Designing a Minibinder Against an SCP2 Domain-Containing Protein

Our target is an SCP2 domain-containing protein from Eubacteriales; the stretch used here may be one domain of it. SCP2 domains are best known for binding lipids.

Target sequence: MVSSDFASIYKAVRERVSKASFPNLFMATQITIDEAYPMYVRVEEGEAEVAPYEYNDASFYIDAKAADFCRILNGKKSVYDGIADGSVRINGDAQRAIIFVKAVFG

The binder is a minibinder of 75 residues, built from helices.

Starting design: DEAAEISEPQAQRAFLAILRAYDELAPAGEVSLAALIRAVERLRRRFRDPPAREFFLHFLRSLREEDRRERRRRQ

Modelled complex:
């Protein structure tokens, strides 16, 4: 069960990304929790790197509230509901964002 | 060539609609670019806001271009 602290959320994202399949398309996203705690996912040649740092010039950005993102990671809330109510916001390249959301949350 | 960008609240809603459409098409098996283009064209008609319309224009242009490239590779 994922708790709402950053370390727990980060570990859960790493685990999901490690199990996901990505196309051979470069993408990078910065996921920022509570407007304060960044992590990035970088995909190159179908391989992903996850680290708890900012990413310069990401393809798209995800901004999420810790509580709602935690519920999404635990399967208690859909990522679609998070986007709809504003607790998850995505800005940037739409095609790469779709690929990422489907791979990680689909 | 301008890529579709998610930036305005109206574009966020258009993006969400596209995500839901992907889910609806995925249970039917692999989604062809043609089927996706048709679905996005239908969705576009439901959005009147200029930022949403601009988002759909760029998104469809990118899909149509990819579809043309894919067809050329098969010939």
């Amino acid at each position: 069960m994922v708790s709402s602290d950053f370390a727990s959320i980060y570990k859960a994202v790493r685990e999901r990304v490690s199990k996901a399949s990505f196309p051979n398309l470069f993408m990078a996203t910065q996921i920022t929790i509570d407007e304060a705690y960044p992590m990035y996912v970088r995909v190159e040649e179908g391989e992903a790197e996850v680290a708890p740092y900012e990413y310069n010039d990401a393809s798209f950005y995800i901004d999420a509230k810790a509580a709602d993102f935690c519920r999404i990671l635990n399967g208690k809330k859909s990522v679609y509901d998070g986007i709809a109510d504003g607790s998850v916001r995505i800005n940037g390249d739409a095609q790469r964002a779709i690929i990422f959301v489907k791979a990680v949350f689909g | 060539d301008e890529a579709a960008e998610i930036s305005e609240p109206q574009a966020q809603r258009a993006f969400l609609a596209i995500l839901r459409a992907y889910d609806e098409l995925a249970p039917a098996g692999e989604v062809s670019l043609a089927a996706l283009i048709r679905a996005v064209e239908r969705l576009r008609r439901r959005f009147r806001d200029p930022p949403a319309r601009e988002f759909f224009l760029h998104f469809l242009r990118s899909l149509r271009e990819e579809d043309r490239r894919e067809r050329r590779r098969r010939q």

How does this design sit? Its first helix does most of the work. The binder's Leu16 and Leu19 rest against the target's Tyr80, with Ile83 and Ala84 beside Leu16, and Ile98 and Val101 beside Leu19. Nearer the start of that helix, the binder's Ile6 and Phe15 lie against the target's Ile90 and Ala94, while Gln12 hydrogen-bonds to the backbone of Ile90. Further along, the binder's Tyr22 packs on the target's Ile98 and Lys102, and Asp23 pairs its negative charge with Lys102 and hydrogen-bonds to Tyr80. The third helix adds two aromatic rings, Phe55 on the target's Ala94 and Phe59 on Ala94, Gln95 and Ile98. So we have a greasy surface with polar and charged residues around it.

Everything below, structures and binding effects alike, is computed, and none of it has been measured at the bench. In each round, swaps are made on the best design so far. If the result is predicted to be better, its swaps are carried forward; if not, they are dropped.

1. How would you rate A4W + I6Y for affinity: positive, negative or null? Both sites are in the binder's first helix. Ala4 makes a backbone-to-backbone hydrogen bond with the target's Ala94. Ile6 packs on the target's Ile90 and Ala94 and shares a backbone hydrogen bond with Gly92. Prediction: negative, most likely. The starting design stays in place. Trp4 now covers the target's Ile90 and Ala94 and takes over the backbone bond with Gly92, but Tyr6 touches only Asn91. Perhaps the trade of a greasy contact for a polar neighbour costs something at position 6, though the two swaps are not separated.

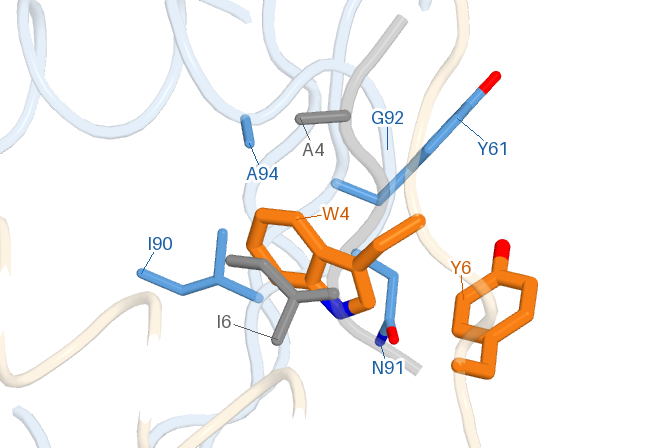
Close-up of A4W and I6Y near the target's Ile90, Asn91, Gly92 and Ala94, with the old side chains in gray, the new ones in orange and the target's residues in blue. These views use one predicted model apiece and draw its polar contacts as dashes; the text goes by what most predictions agree on, which may be fewer bonds.

2. We are deciding which designs to keep: should P9R + L19M bind the target worse than the starting design? The binder's Pro9, in the first helix, has no lasting contact with the target. Leu19, further along, packs on the target's Tyr80, Ile98 and Val101. Prediction: no, it should bind better, and both swaps are carried forward. The side chain of Arg9 hydrogen-bonds to the backbone of the target's Ala84. Met19 keeps Leu19's contacts and adds Ile83. Nearby, the binder's Glu8 forms a salt bridge with the target's Arg89, while a few contacts at the helix start are lost. A likely reason is that Arg9 brings a polar contact where proline offered none, but the credit belongs to the pair.

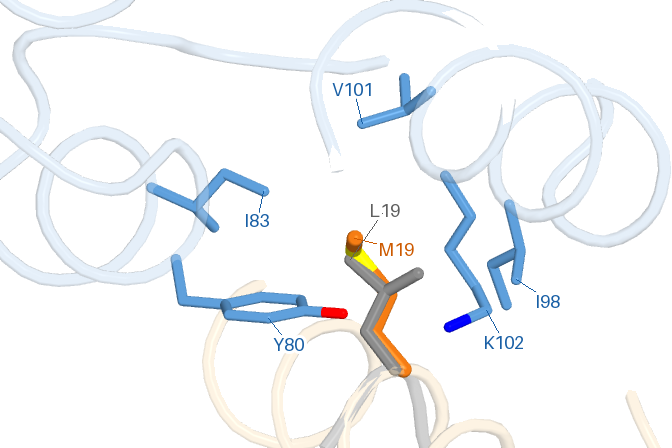
Close-up of L19M near the target's Tyr80, Ile83, Ile98 and Val101.

3. Does R9Y + L16M help or hurt? In the best design so far, the binder's Arg9 bonds to the backbone of the target's Ala84, and Leu16 packs on Tyr80, Ile83 and Ala84. Prediction: hurts, and by a large margin, so neither swap is kept. The model finds no reliable placement for this variant, so there are no new contacts to read. One possible reason is that tyrosine lacks arginine's positive charge, but we cannot tell which swap does the damage.

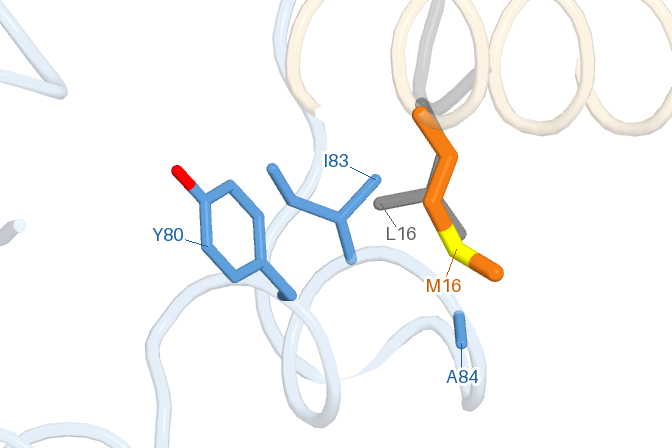
Close-up of L16M near the target's Tyr80, Ile83 and Ala84, with the variant laid onto the earlier design's pose.

4. Is L16E + F59Y harmful or helpful to the complex with the target? Leu16 sits against the target's Tyr80, Ile83 and Ala84. Phe59, on the binder's third helix, packs on the target's Ala94, Gln95 and Ile98. Prediction: harmful, strongly so, and the best design so far is unchanged. Again the computed complex is too uncertain to give contacts. Glutamate puts a negative charge where a greasy side chain was, which probably suits this patch poorly. The share owed to F59Y stays unknown.

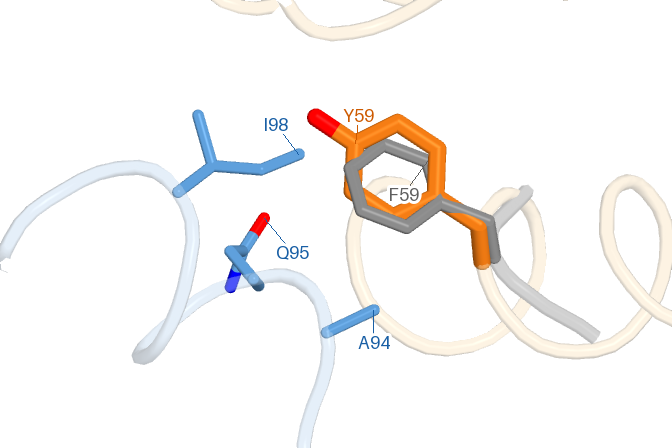
Close-up of F59Y near the target's Ala94, Gln95 and Ile98, with the variant laid onto the earlier design's pose.

5. For binding to the target, is E8Q + F59Y an upgrade or a downgrade? The binder's Glu8, in the first helix, holds a salt bridge with the target's Arg89. Phe59 has the same three neighbours as before: Ala94, Gln95 and Ile98. Prediction: a downgrade, and a large one; both swaps are set aside. No trustworthy pose emerges. Glutamine is neutral, so it cannot keep the salt bridge, which may be part of the loss. F59Y has now appeared with two different partners, and both pairs fare badly, but neither round tests it alone.

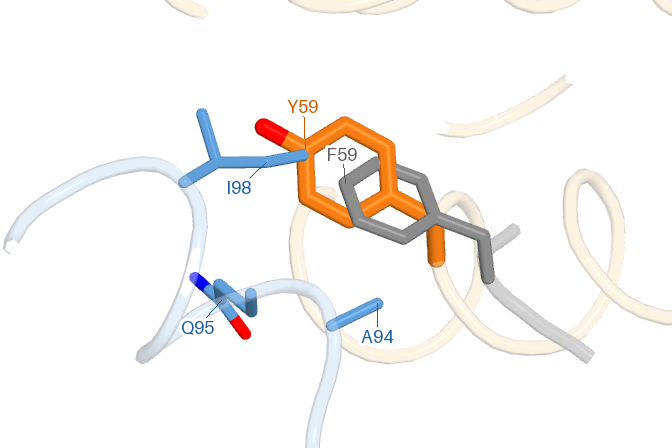
Close-up of F59Y, this time paired with E8Q, near the target's Ala94, Gln95 and Ile98.

6. What is your verdict on R9Y + Q12I? Both residues use their side chains to hydrogen-bond to the target's backbone, Arg9 at Ala84 and Gln12 at Ile90. Prediction: detrimental, by a wide margin, and the best design so far carries on without them. The model is not sure where this variant sits. Isoleucine has no polar group in its side chain, so the bond from position 12 cannot be kept, and that is a plausible part of the cost.

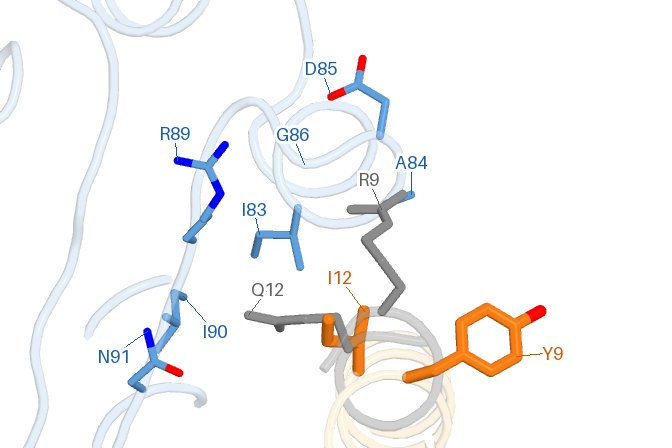
Close-up of R9Y and Q12I near the target's Ala84, Arg89, Ile90 and Asn91.

7. Rate R9L + Y22Q as positive, negative or null for affinity. Arg9 still bonds to the backbone of the target's Ala84. Tyr22, late in the first helix, packs on the target's Ile98 and Lys102. Prediction: negative, most likely, though this is a plain loss and not a large one. The swaps are not kept. This time there is a pose to read. Leu9 has no lasting contact, and Gln22 hydrogen-bonds to Lys102 but no longer covers Ile98. The binder's Gln12 picks up bonds to the backbone of the target's Ile83 and Val88, yet the prediction still falls. Losing arginine's polar contact and tyrosine's ring may outweigh those gains.

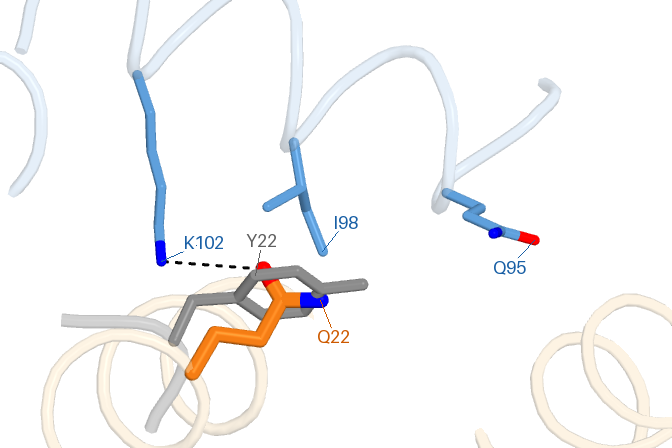
Close-up of Y22Q near the target's Ile98 and Lys102.

8. If we are choosing which designs to keep, should R9E + I18F bind the target worse than the best design so far? Arg9 is as before, bonded to the backbone of Ala84. The binder's Ile18, in the middle of the first helix, packs on the target's Ile98. Prediction: yes, much worse, and the reference stands. The model offers no dependable arrangement. R9E turns a positive charge into a negative one, and the target's Asp85 lies close by, so repulsion is a fair guess. I18F may matter too.

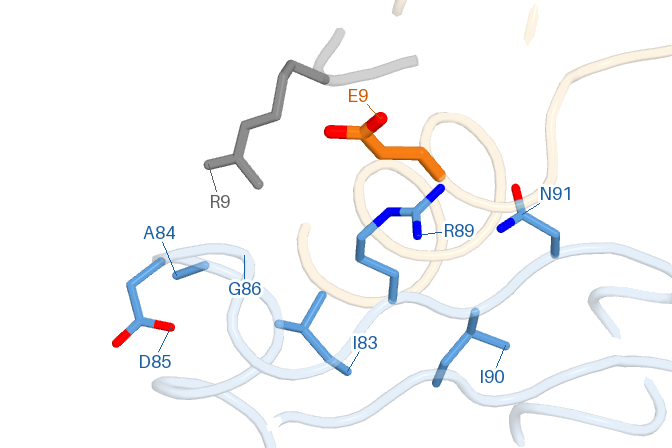
Close-up of R9E near the target's Ala84, Asp85 and Arg89, with the variant laid onto the earlier design's pose.

9. Does R20T + F55M help or hurt? The binder's Arg20, in the first helix, lies against the target's Tyr80. Phe55, in the third helix, packs on the target's Ala94. Prediction: hurts, badly, and neither swap goes forward. The placement is too unsure to describe. Both swaps remove something, a long charged side chain in one case and an aromatic ring in the other, and either loss could contribute.

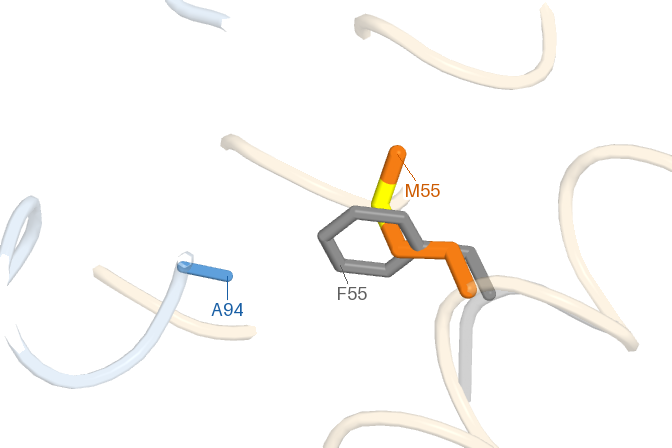
Close-up of F55M near the target's Ala94, with the variant laid onto the earlier design's pose.

10. Is R9W + D23E harmful or helpful to the complex with the target? Arg9 bonds to the backbone of the target's Ala84. Asp23, towards the end of the first helix, hydrogen-bonds to Tyr80 and forms a salt bridge with Lys102. Prediction: harmful, and heavily so; the best design so far remains. No firm pose comes out. Glutamate keeps aspartate's charge and only lengthens the side chain, whereas tryptophan gives up arginine's charge. That makes R9W a reasonable suspect, though not a proven one.

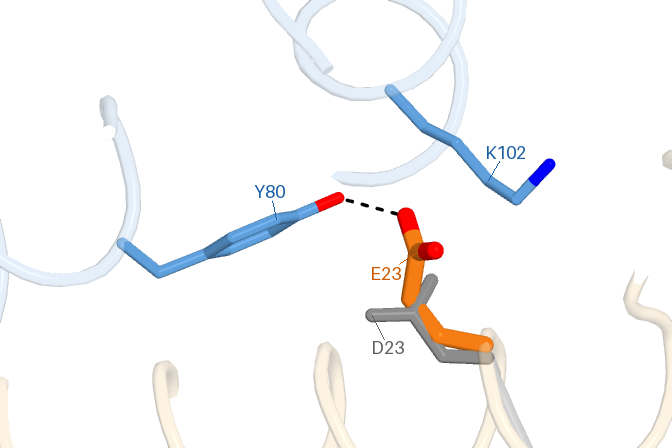
Close-up of D23E near the target's Tyr80 and Lys102.

11. Is L16W + L63Q an upgrade or a downgrade for binding to the target? Leu16 packs on the target's Tyr80, Ile83 and Ala84. Leu63, on the third helix, packs on the target's Gln95. Prediction: a downgrade, again a large one, and both swaps are dropped. The model cannot settle the complex. Tryptophan is greasy but much bigger than leucine, so it may not fit in the same space. L63Q is not tested separately.

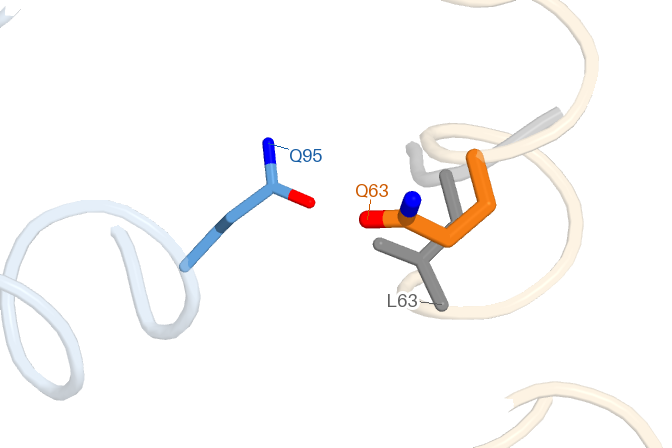
Close-up of L63Q near the target's Gln95, with the variant laid onto the earlier design's pose.

12. What is the verdict on R9M + F15A? Arg9 keeps its bond to the backbone of Ala84. Phe15, in the first helix, now packs on the target's Ile83, Ile90, Ala94, Ala97 and Ile98. Prediction: detrimental, by a lot, so the best design so far does not change. There is no solid pose to inspect. Alanine is far smaller than phenylalanine and leaves much of that greasy surface uncovered, which may explain some of the fall. The loss of Arg9 may explain some as well.

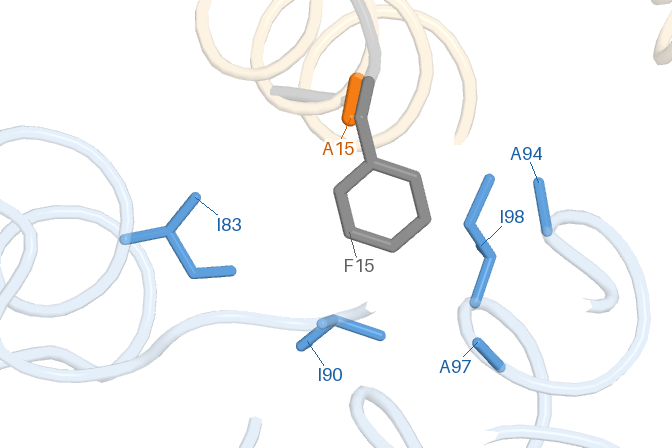
Close-up of F15A near the target's Ile83, Ile90, Ala94, Ala97 and Ile98, with the variant laid onto the earlier design's pose.

13. Positive, negative or null for affinity: how do you rate R13L + F15L? The binder's Arg13, in the first helix, has no lasting contact with the target. Phe15 has the five greasy neighbours we have just named. Prediction: positive, most likely, and both swaps join the best design so far. Leu13 just grazes the target's Ala84. Leu15 keeps Ile90 and Ile98 but gives up the other three, while the binder's Gln12 now also packs on Ile90. Fewer contacts at position 15 and a better prediction do not obviously go together, so the contacts leave this gain unexplained.

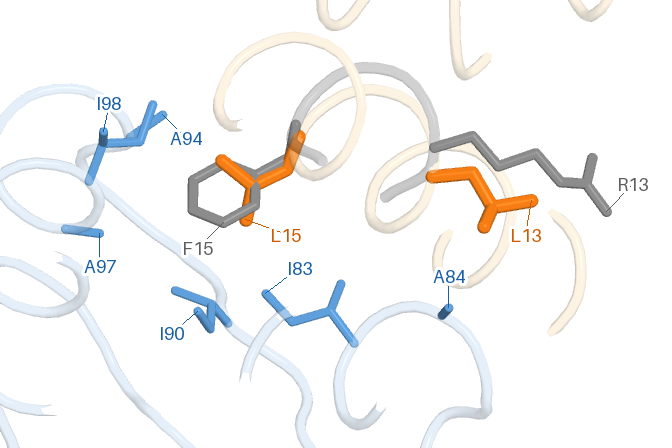
Close-up of R13L and F15L near the target's Ala84, Ile90 and Ile98.

14. Should L15Y + Y22F bind the target worse than the best design so far, if we have to decide whether to keep it? Leu15 packs on the target's Ile90 and Ile98, and Tyr22 on Ile98 and Lys102. Prediction: yes, far worse than the reference, which stays as it is. The model gives no pose we can rely on. Phenylalanine was accepted at position 15 earlier, so a ring alone is probably not the problem. Tyrosine's added hydroxyl, facing two isoleucines, is a likelier one. Y22F may share the blame.

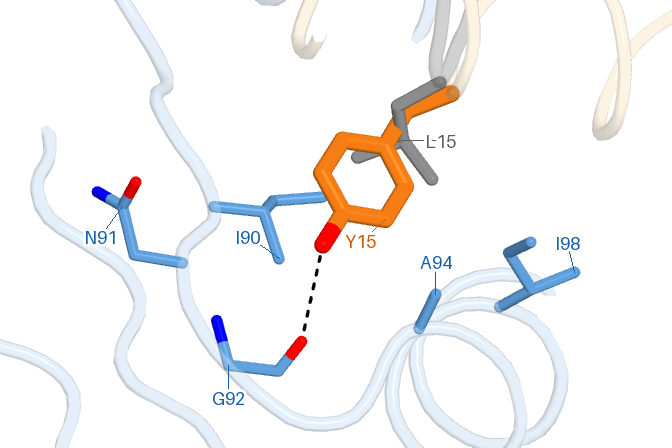
Close-up of L15Y near the target's Ile90 and Ile98.

15. Does Q12N + E66Q help or hurt? The binder's Gln12 now packs on the target's Arg89 and Ile90 and hydrogen-bonds to the backbone of Ile90 and to Asn91. Glu66, on the third helix, only brushes the target's Gln95. Prediction: helps, and both swaps are carried forward. Asn12 holds on to the bond with the backbone of Ile90 and loses the rest. Gln66 still only brushes Gln95. The binder's Glu8 gains packing on the target's Arg89 and Asn91. Perhaps the shorter side chain at position 12 makes room for Glu8, but the two swaps come together and the contacts do not settle it.

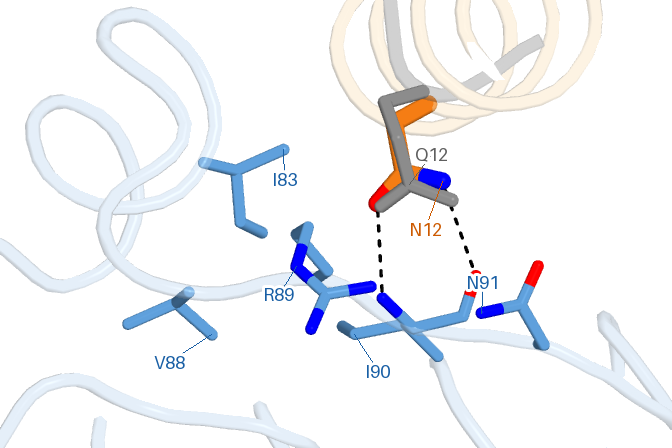
Close-up of Q12N near the target's Arg89, Ile90 and Asn91.

16. Is A52Q + F55V harmful or helpful to the complex with the target? Both sites are on the third helix. Ala52 has no lasting contact, and Phe55 packs on the target's Ala94. Prediction: harmful, a plain loss, and the swaps are not kept. Gln52 finds no partner on the target, and Val55 has only a faint contact with Ala94. The binder's Leu63 also loses its hold on Gln95. Valine is smaller than phenylalanine and has no ring, so thinner cover over Ala94 is the likely reason.

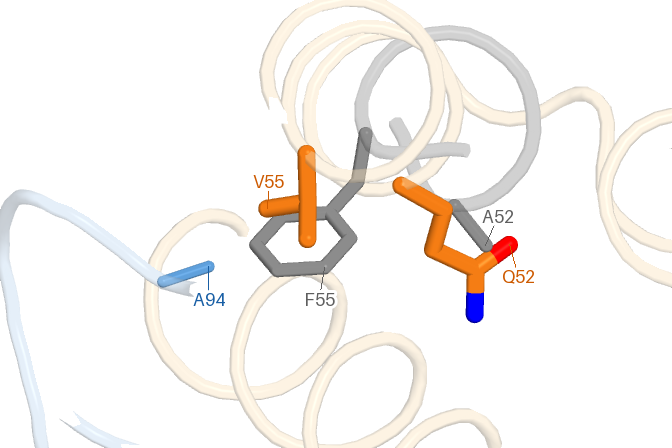
Close-up of A52Q and F55V near the target's Ala94.

17. For binding to the target, is A26E + S32G an upgrade or a downgrade? Ala26 and Ser32 are loop residues of the binder, and neither has a lasting contact with the target. Prediction: a downgrade, and a large one; the best design so far stands. Yet Glu26 gains a salt bridge with the target's Lys102, which looks attractive on paper. Gly32 touches nothing, and Leu63 loses its contact with Gln95. That one lost contact seems too little for such a fall, so the contacts do not explain this result.

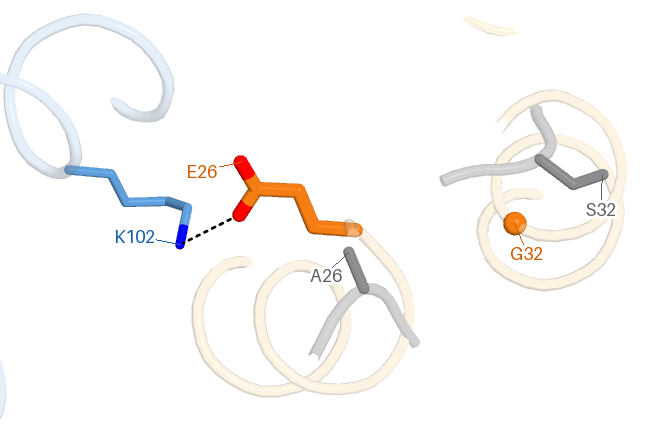
Close-up of A26E and S32G near the target's Lys102.

18. And the verdict on E24R + D67E? Glu24 is on the binder's first helix and Asp67 on its third, and neither makes lasting contact with the target. Prediction: neutral, about the same as the best design so far, which is kept. Arg24 and Glu67 make no contact either. One swap reverses a charge and the other preserves it, but both lie away from the target, which fits the lack of change.

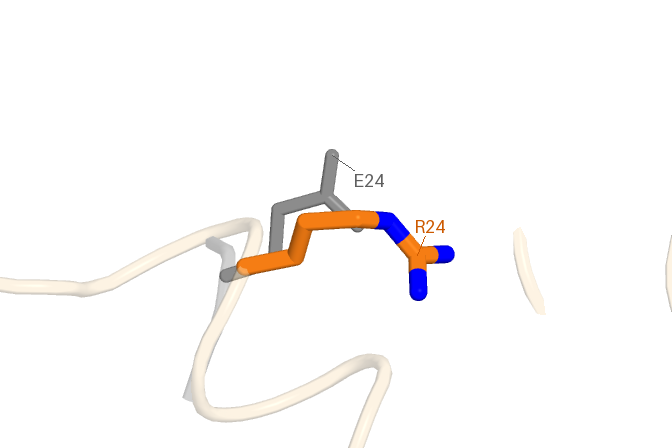
Close-up of E24R, where no target residue is close enough to be drawn.

19. How would you rate L16F + F59L: positive, negative or null for affinity? Leu16 packs on the target's Tyr80, Ile83 and Ala84, and Phe59 on Ala94, Gln95 and Ile98. Prediction: negative, most likely, and by a large margin, so both are dropped. The model has no confidence in any one placement. Both new residues are still greasy, so polarity is not the issue; the changed size and shape at each site may be.

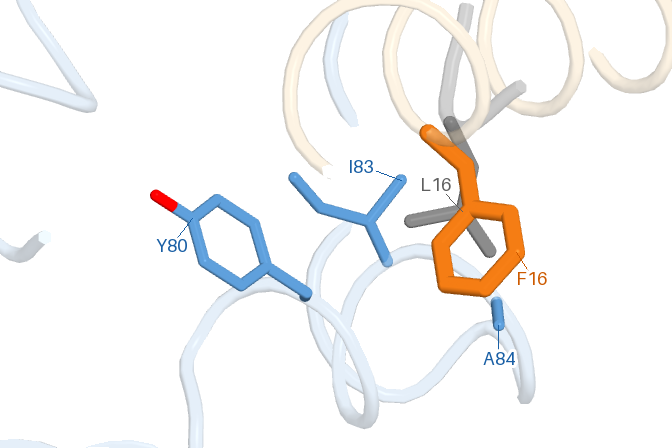
Close-up of L16F near the target's Tyr80, Ile83 and Ala84.

The best design overall is therefore the one from round 15. It differs from the start by P9R, Q12N, R13L, F15L, L19M and E66Q, and it is predicted to bind far better than the starting design.

Final design: DEAAEISERQANLALLAIMRAYDELAPAGEVSLAALIRAVERLRRRFRDPPAREFFLHFLRSLREQDRRERRRRQ

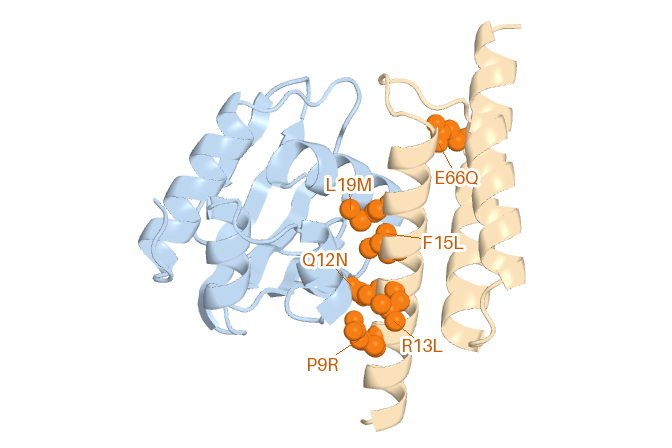
The whole final complex, with the target in pale blue, the binder in pale orange and the side chains that differ from the start as orange spheres.

What, then, does this target want from a binder? The predictions favor a first helix with a greasy face. Leucine at position 16 lies against the target's Tyr80, Ile83 and Ala84, and every replacement tried there, methionine, glutamate, tryptophan and phenylalanine, comes out far worse, though always alongside another swap. At position 15 leucine is favored against Ile90 and Ile98; the pairs that bring in alanine or tyrosine do badly. Methionine at position 19 belongs to a pair that gains.

Around that face, the predictions favor well-placed polar groups. Arginine at position 9 reaches the backbone of the target's Ile83 and Ala84, and tyrosine, leucine, glutamate, tryptophan and methionine all lose there, again always in pairs. At position 12, a side chain that can bond to the backbone of Ile90 looks useful, with asparagine in the best design. Glutamate at position 8 suits the target's Arg89, aspartate at position 23 suits Lys102, and tyrosine at position 22 covers Ile98 and Lys102.

From the third helix, phenylalanine at positions 55 and 59 is the safer choice over the target's Ala94, Gln95 and Ile98; no replacement tried at either site holds up, though none was tested alone.

What should be avoided? The predictions warn against a charge in the greasy patch, a shrunken side chain at position 15 or 55, and the loss of arginine at position 9. They also warn against trusting a single new salt bridge, since the one to Lys102 from the loop comes with a large predicted loss.